Scientist: The target is a WYL domain-containing protein.

Target sequence: MKKDDFIKQVDKCGDAIITYRSQNSRRLKYNVCTLDFDNKYIQSKRNRAKPSSNQVLLFCWDTDSYRLLTPANVTSIVPLSAILKNDRIT

Starting minibinder: SEAMAQLDAMQREMMRYLSPEVRKIVRPIFDRVRREVRRAAGSGRPMSSRALFRALIAHIHDTMGASADGAKVVSAAVLAHRRWRAKKAAQ

Computed backbone of the complex, before any changes:
Amino acid sequence: MKKDDFIKQVDKCGDAIITYRSQNSRRLKYNVCTLDFDNKYIQSKRNRAKPSSNQVLLFCWDTDSYRLLTPANVTSIVPLSAILKNDRIT
Amino acid sequence: SEAMAQLDAMQREMMRYLSPEVRKIVRPIFDRVRREVRRAAGSGRPMSSRALFRALIAHIHDTMGASADGAKVVSAAVLAHRRWRAKKAAQ
């Protein structure tokens, strides 16, 4: 997807599950990520890495670390809240 | 131990989001992590909160891969871990 659209969609989610293909292995991977680097629950030291024109820096809750993702490799973006909603079966 | 208390609290919280079918897959994962917690405590080097969380995530990936159910379990674990940390910070 385009970089600007990717950023908009992740921002809209707040916390997002991002599914992507690994550039090296072509395998599907996912991370639970946010662009909100000022979140009070982030304990890892803020990463100052400068992304290339085709990359976006995100904080990943599942790895407790920052990661550079390539929007062109992203296959889906789902809000964390939406994926957790549906399985409280009565 | 504190690591065991964390693991038990996370398991209770995570199960609230999971179907009965997924709970059956996840229970052995928690049993494996529980054994690691006991082993670390027995060696005199109790597992940290971060190490426990990373072990749990690693086992979910090993068992469930990149499946939709796996992503849900990882997401539930993220939420449970943030809640545990918030609870401990309030103490």

Colleague: All structures and binding outcomes here are computed predictions, not measurements.

Scientist: With the starting binder as the template, what does A71Y do?

Colleague: Predicted binding is greatly reduced. Binder Ala71 rests against target Tyr30, and tyrosine keeps that contact while also reaching target Ile17. Despite the added contact, a rigid aromatic ring probably fits this space poorly.

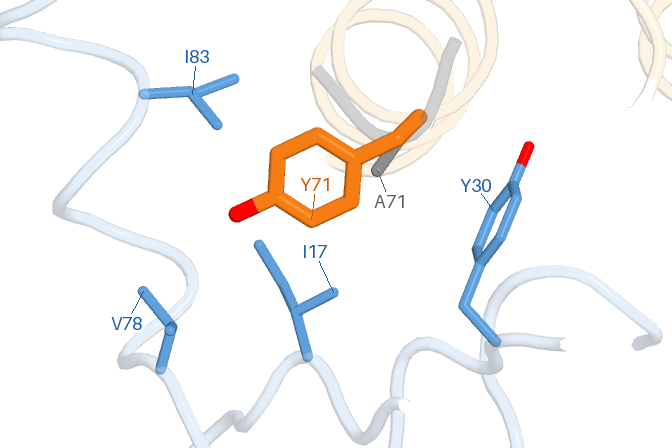
A71Y, with the old side chain in gray, the new one in orange, and target Ile17, Tyr30 and Ile83 in blue. These views use one predicted model apiece and draw its polar contacts as dashes; the text follows the consensus of the predictions, so the two can differ.

Scientist: What about V78N, further along helix 4?

Colleague: It sharply reduces predicted binding. Binder Val78 nestles against target Val32, Trp61 and Asp62. Asparagine gives no reliable pose, so I can only infer that a polar amide is ill suited to this largely hydrophobic patch.

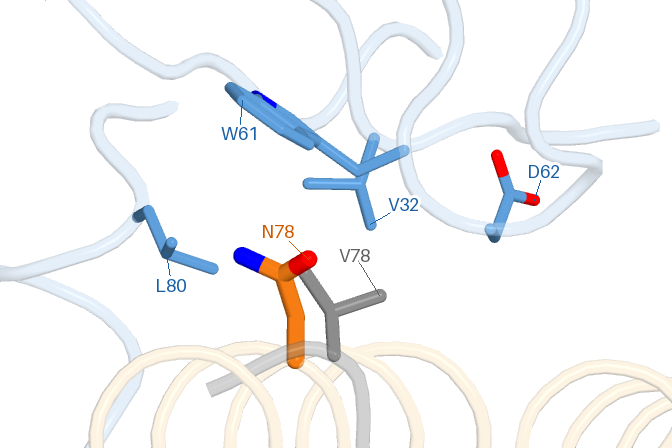
V78N beside target Val32, Trp61 and Asp62.

Scientist: And the loop mutation S19D?

Colleague: Predicted binding is essentially unchanged. Binder Ser19 only grazes target Asp87, and aspartate makes no lasting contact, suggesting a peripheral position. Binder Arg50 gains a hydrogen bond to target Ser44, without evident benefit.

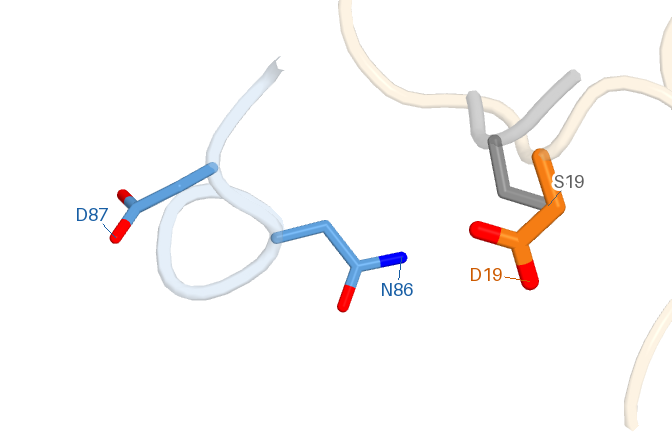
S19D with target Asn86 and Asp87.

Scientist: How does V78M fare?

Colleague: Predicted binding is much reduced. Methionine keeps target Trp61 and reaches Leu80, but gives up valine's contacts with Val32 and Asp62. Binder Ala86 also leaves target Tyr41. Being hydrophobic seems insufficient here, and valine's compact, branched shape probably matters.

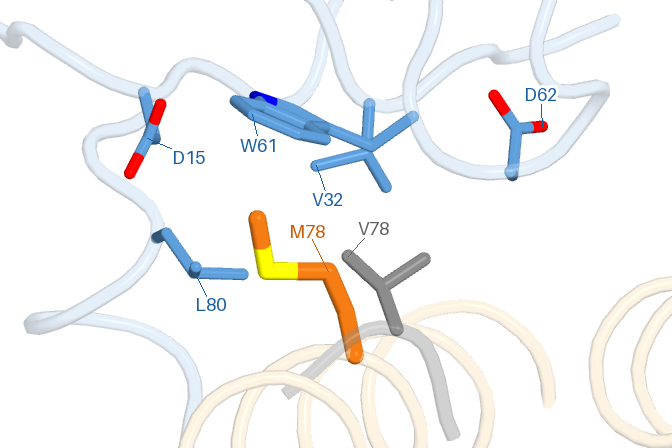
V78M among target Val32, Trp61, Asp62 and Leu80.

Scientist: What happens with V74F?

Colleague: There is a large reduction in predicted binding. Binder Val74, in helix 4, lies against target Tyr30 and Asp62. The variant cannot be placed with confidence, but a phenyl ring may be too bulky for that spot.

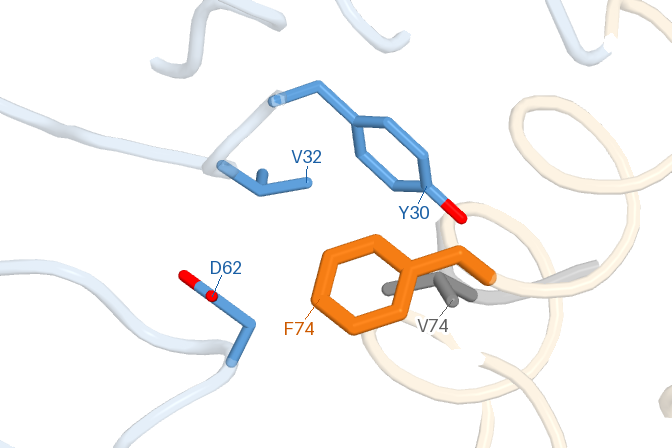
V74F with target Tyr30, Val32 and Asp62.

Scientist: What does K72L do?

Colleague: It leaves predicted binding about the same. Leucine touches target Ile83 as lysine does, so the charge appears dispensable. Binder Ser75 gains contact with target Ile17 and Ile83, and binder Leu79 with Ile83, while binder His61 loses its packing against target Tyr30.

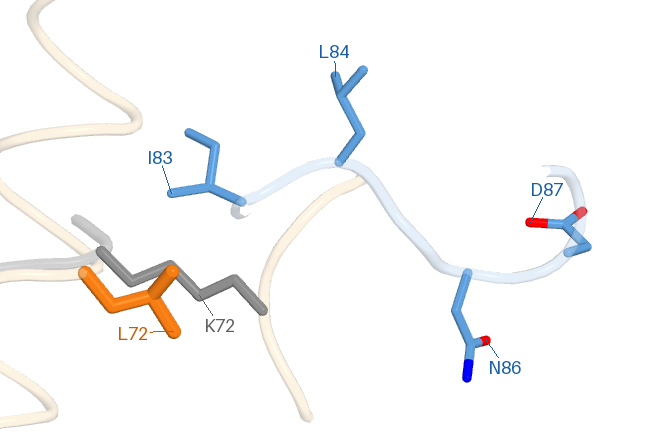
K72L near target Ile83 and Leu84.

Scientist: And the pair L18R/A71W?

Colleague: Predicted binding is strongly reduced. Binder loop residue 18 trades a glancing contact with target Asp87 for one with Ile89. Tryptophan at 71 extends beyond target Tyr30 to Ile17 and Ile83. Aromatic crowding would agree with A71Y, though this variant doesn't separate the two mutations.

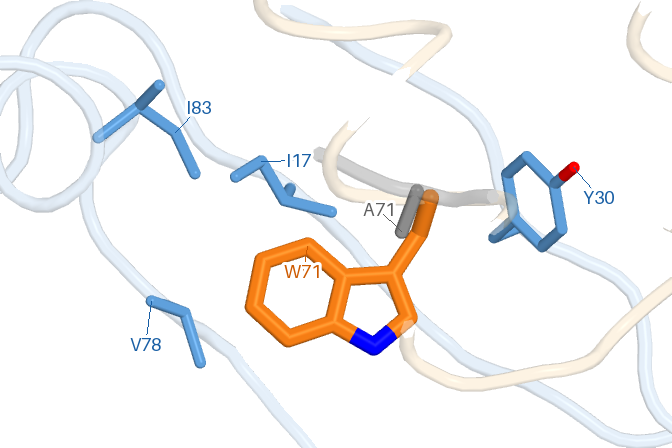
A71W with target Ile17, Tyr30 and Ile83.

Scientist: What about A71S?

Colleague: Predicted binding holds steady. Serine sits against target Tyr30 just as alanine does, so a small polar group seems tolerated. Binder Arg16 is no longer close to the similarly charged target Arg88, but no advantage follows.

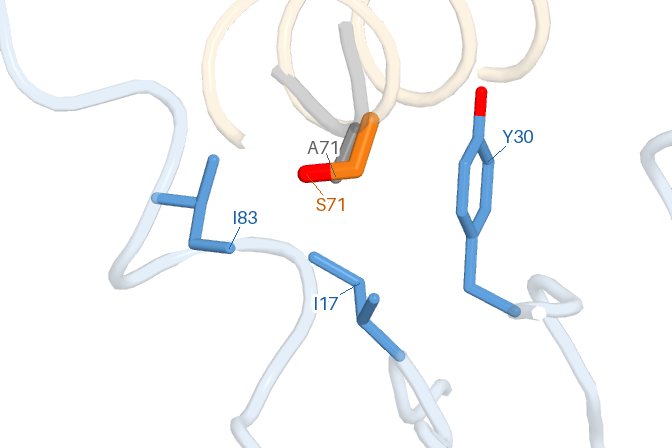
A71S beside target Ile17, Tyr30 and Ile83.

Scientist: How does R82A/R85V compare with the template?

Colleague: Its predicted binding is greatly reduced. In helix 4, binder Arg82 forms a salt bridge with target Asp15 and leans on Trp61, and alanine does neither. Binder Arg85 hydrogen-bonds to the backbone of target Tyr41 and touches Gln43, whereas valine merely rests against Tyr41. The pose shifts too, suggesting that one or both arginines hold the binder in position.

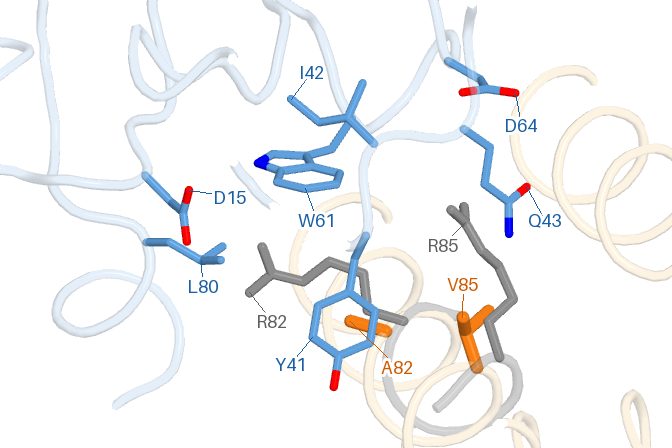
R82A/R85V with target Asp15, Tyr41, Gln43 and Trp61.

Scientist: And R54S, in helix 3?

Colleague: Predicted binding is effectively unchanged. Binder Arg54 hydrogen-bonds to the backbone of target Thr63, while serine finds no stable partner. That bond may be expendable, or offset by new packing of binder Ser75 and Leu79 around target Ile83.

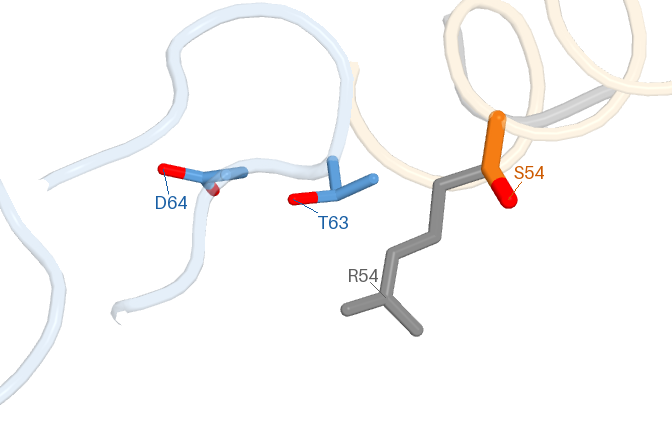
R54S near target Thr63 and Asp64.

Scientist: What comes of Y17F/L79A?

Colleague: There is no appreciable change in predicted binding. Binder Tyr17, in helix 1, and Leu79, in helix 4, both contact target Leu84. Phenylalanine preserves the contact, while alanine scarcely reaches it. Losing the hydroxyl and the leucine's bulk appears tolerable, at least together.

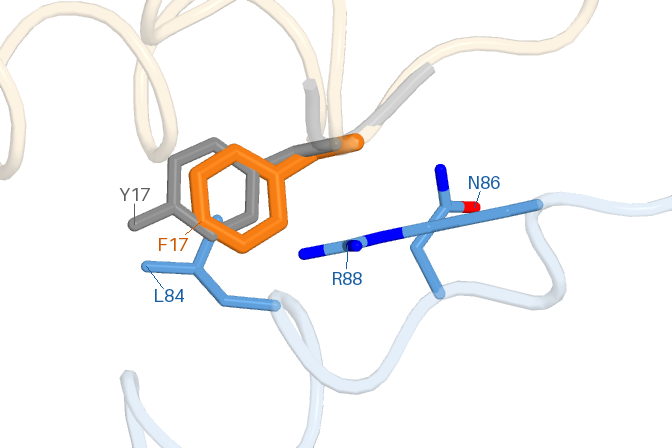
Y17F with target Leu84, Asn86 and Arg88.

Scientist: What is the effect of R50H?

Colleague: Predicted binding is reduced. Binder Arg50, in helix 3, makes a salt bridge with target Asp64 and a hydrogen bond to its backbone. Histidine still touches and hydrogen-bonds to Asp64, but it is mostly neutral, so the missing charge pair is the likely cost.

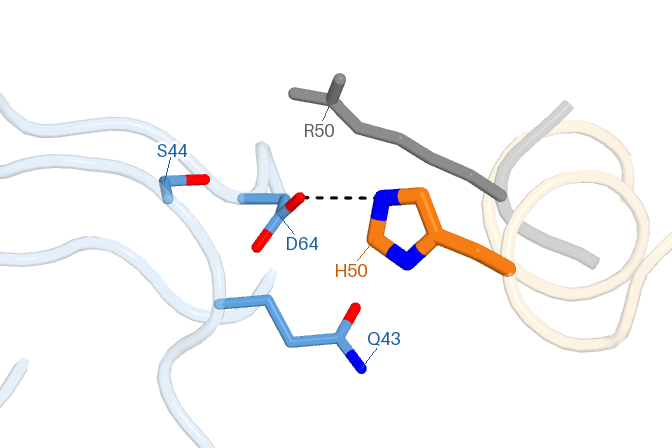
R50H beside target Gln43, Ser44 and Asp64.

Scientist: How about F53H/A66P?

Colleague: Predicted binding stays about level. In helix 3, binder Phe53 lies against target Asp62, whereas histidine hydrogen-bonds to the backbone of target Trp61. Proline in the binder's loop keeps alanine's contacts with target Leu28 and Tyr30. The mutations could each be neutral or could cancel out.

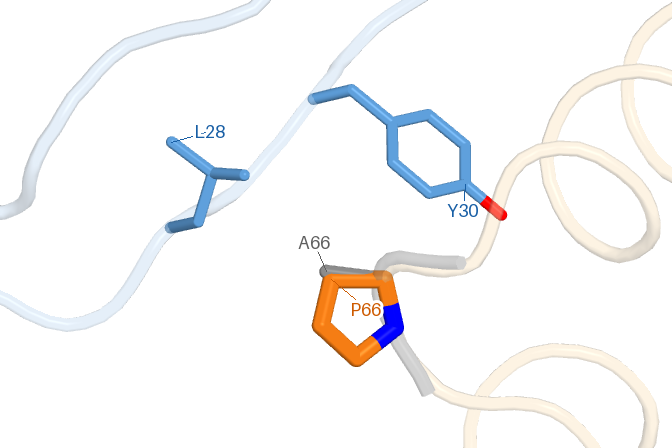
A66P with target Leu28 and Tyr30.

Scientist: And S75A?

Colleague: Predicted binding is about unchanged, so the template is still the starting binder. Its Ser75 skims a hydrophobic target surface, where alanine settles against Ile17 and Ile83. Other contacts come and go, with binder Ala66 losing target Tyr30, for example, and these shifts may balance.

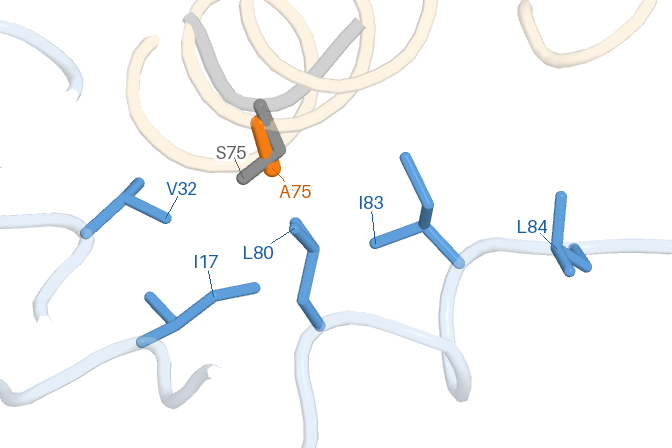
S75A among target Ile17, Val32, Leu80, Ile83 and Leu84.

Scientist: What does F53H/A76L do?

Colleague: It improves predicted binding, and this variant becomes the template. Binder His53 replaces phenylalanine's packing against target Asp62 with hydrogen bonds to the backbones of Trp61 and Asp62. Binder Ala76 hardly reaches target Leu84, while leucine meets Ile83. Elsewhere, binder Arg50 bonds to target Ser44, and binder Ser75 contacts target Ile83. Both polar pairing and hydrophobic coverage could help, but neither mutation is tested alone.

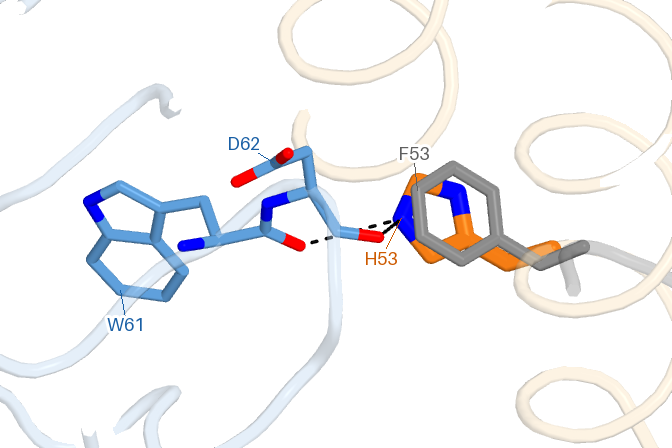
F53H beside target Trp61 and Asp62.

Scientist: What about A71I on that template?

Colleague: Predicted binding is improved, and the mutation is kept. Isoleucine contacts target Tyr30 as alanine does, while the backbone of binder Gly65 loses its hydrogen bond to Tyr30. These contacts don't explain the gain. Perhaps a branched aliphatic side chain fills space that alanine and serine leave open, without the crowding of an aromatic ring.

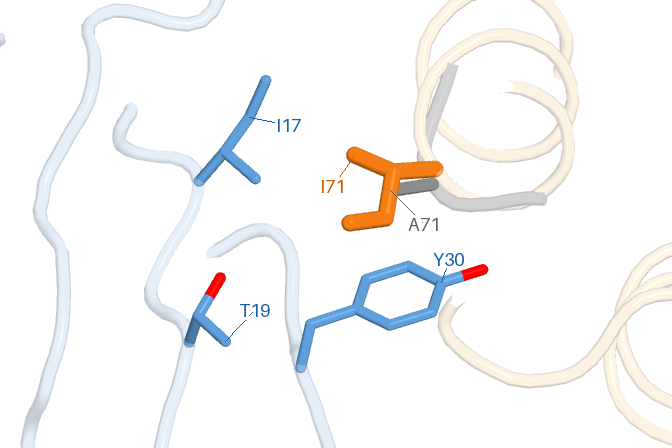
A71I with target Ile17, Thr19 and Tyr30.

Scientist: Which design ranks best overall?

Colleague: The one carrying F53H/A71I/A76L. Its predicted binding is greatly improved over the start, and its interface is modelled with confidence.

Its sequence: SEAMAQLDAMQREMMRYLSPEVRKIVRPIFDRVRREVRRAAGSGRPMSSRALHRALIAHIHDTMGASADGIKVVSLAVLAHRRWRAKKAAQ

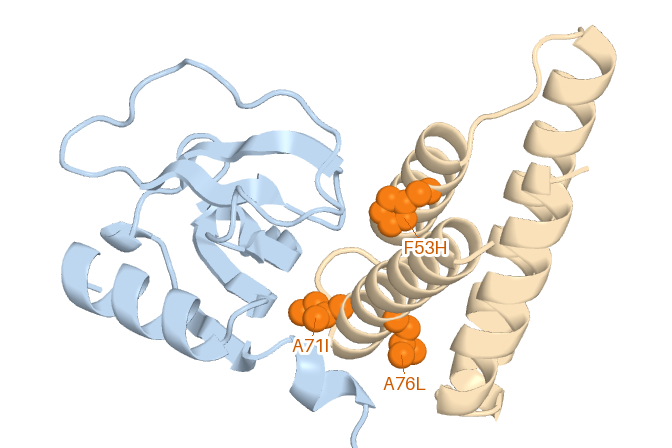
The whole final complex, with the target in pale blue, the binder in pale orange, and the F53H/A71I/A76L side chains as orange spheres.

Scientist: So what does this target want from a binder?

Colleague: The predictions favor a closely fitted aliphatic face on helix 4. That means binder Ile71 against target Tyr30, binder Val74 against target Tyr30 and Asp62, and binder Val78 against target Val32, Trp61 and Asp62.

Around that core, they favor positive side chains facing the target's aspartates. Binder Arg50 pairs with target Asp64, and binder Arg82 with target Asp15, while binder Arg85 bonds to the backbone of target Tyr41. The evidence for those last two arginines is joint, as it is for binder His53 and Leu76, which offer hydrogen bonding to the target's Trp61–Asp62 backbone and a hydrophobic side chain near its Ile83. Binder positions 19, 54, 72 and 75 appear more forgiving.

The predictions argue against aromatic rings at binder positions 71 and 74, asparagine or methionine at 78, histidine at 50, and removing Arg82 and Arg85 together. Matching the target's shape and charge seems to count for more than touching additional residues.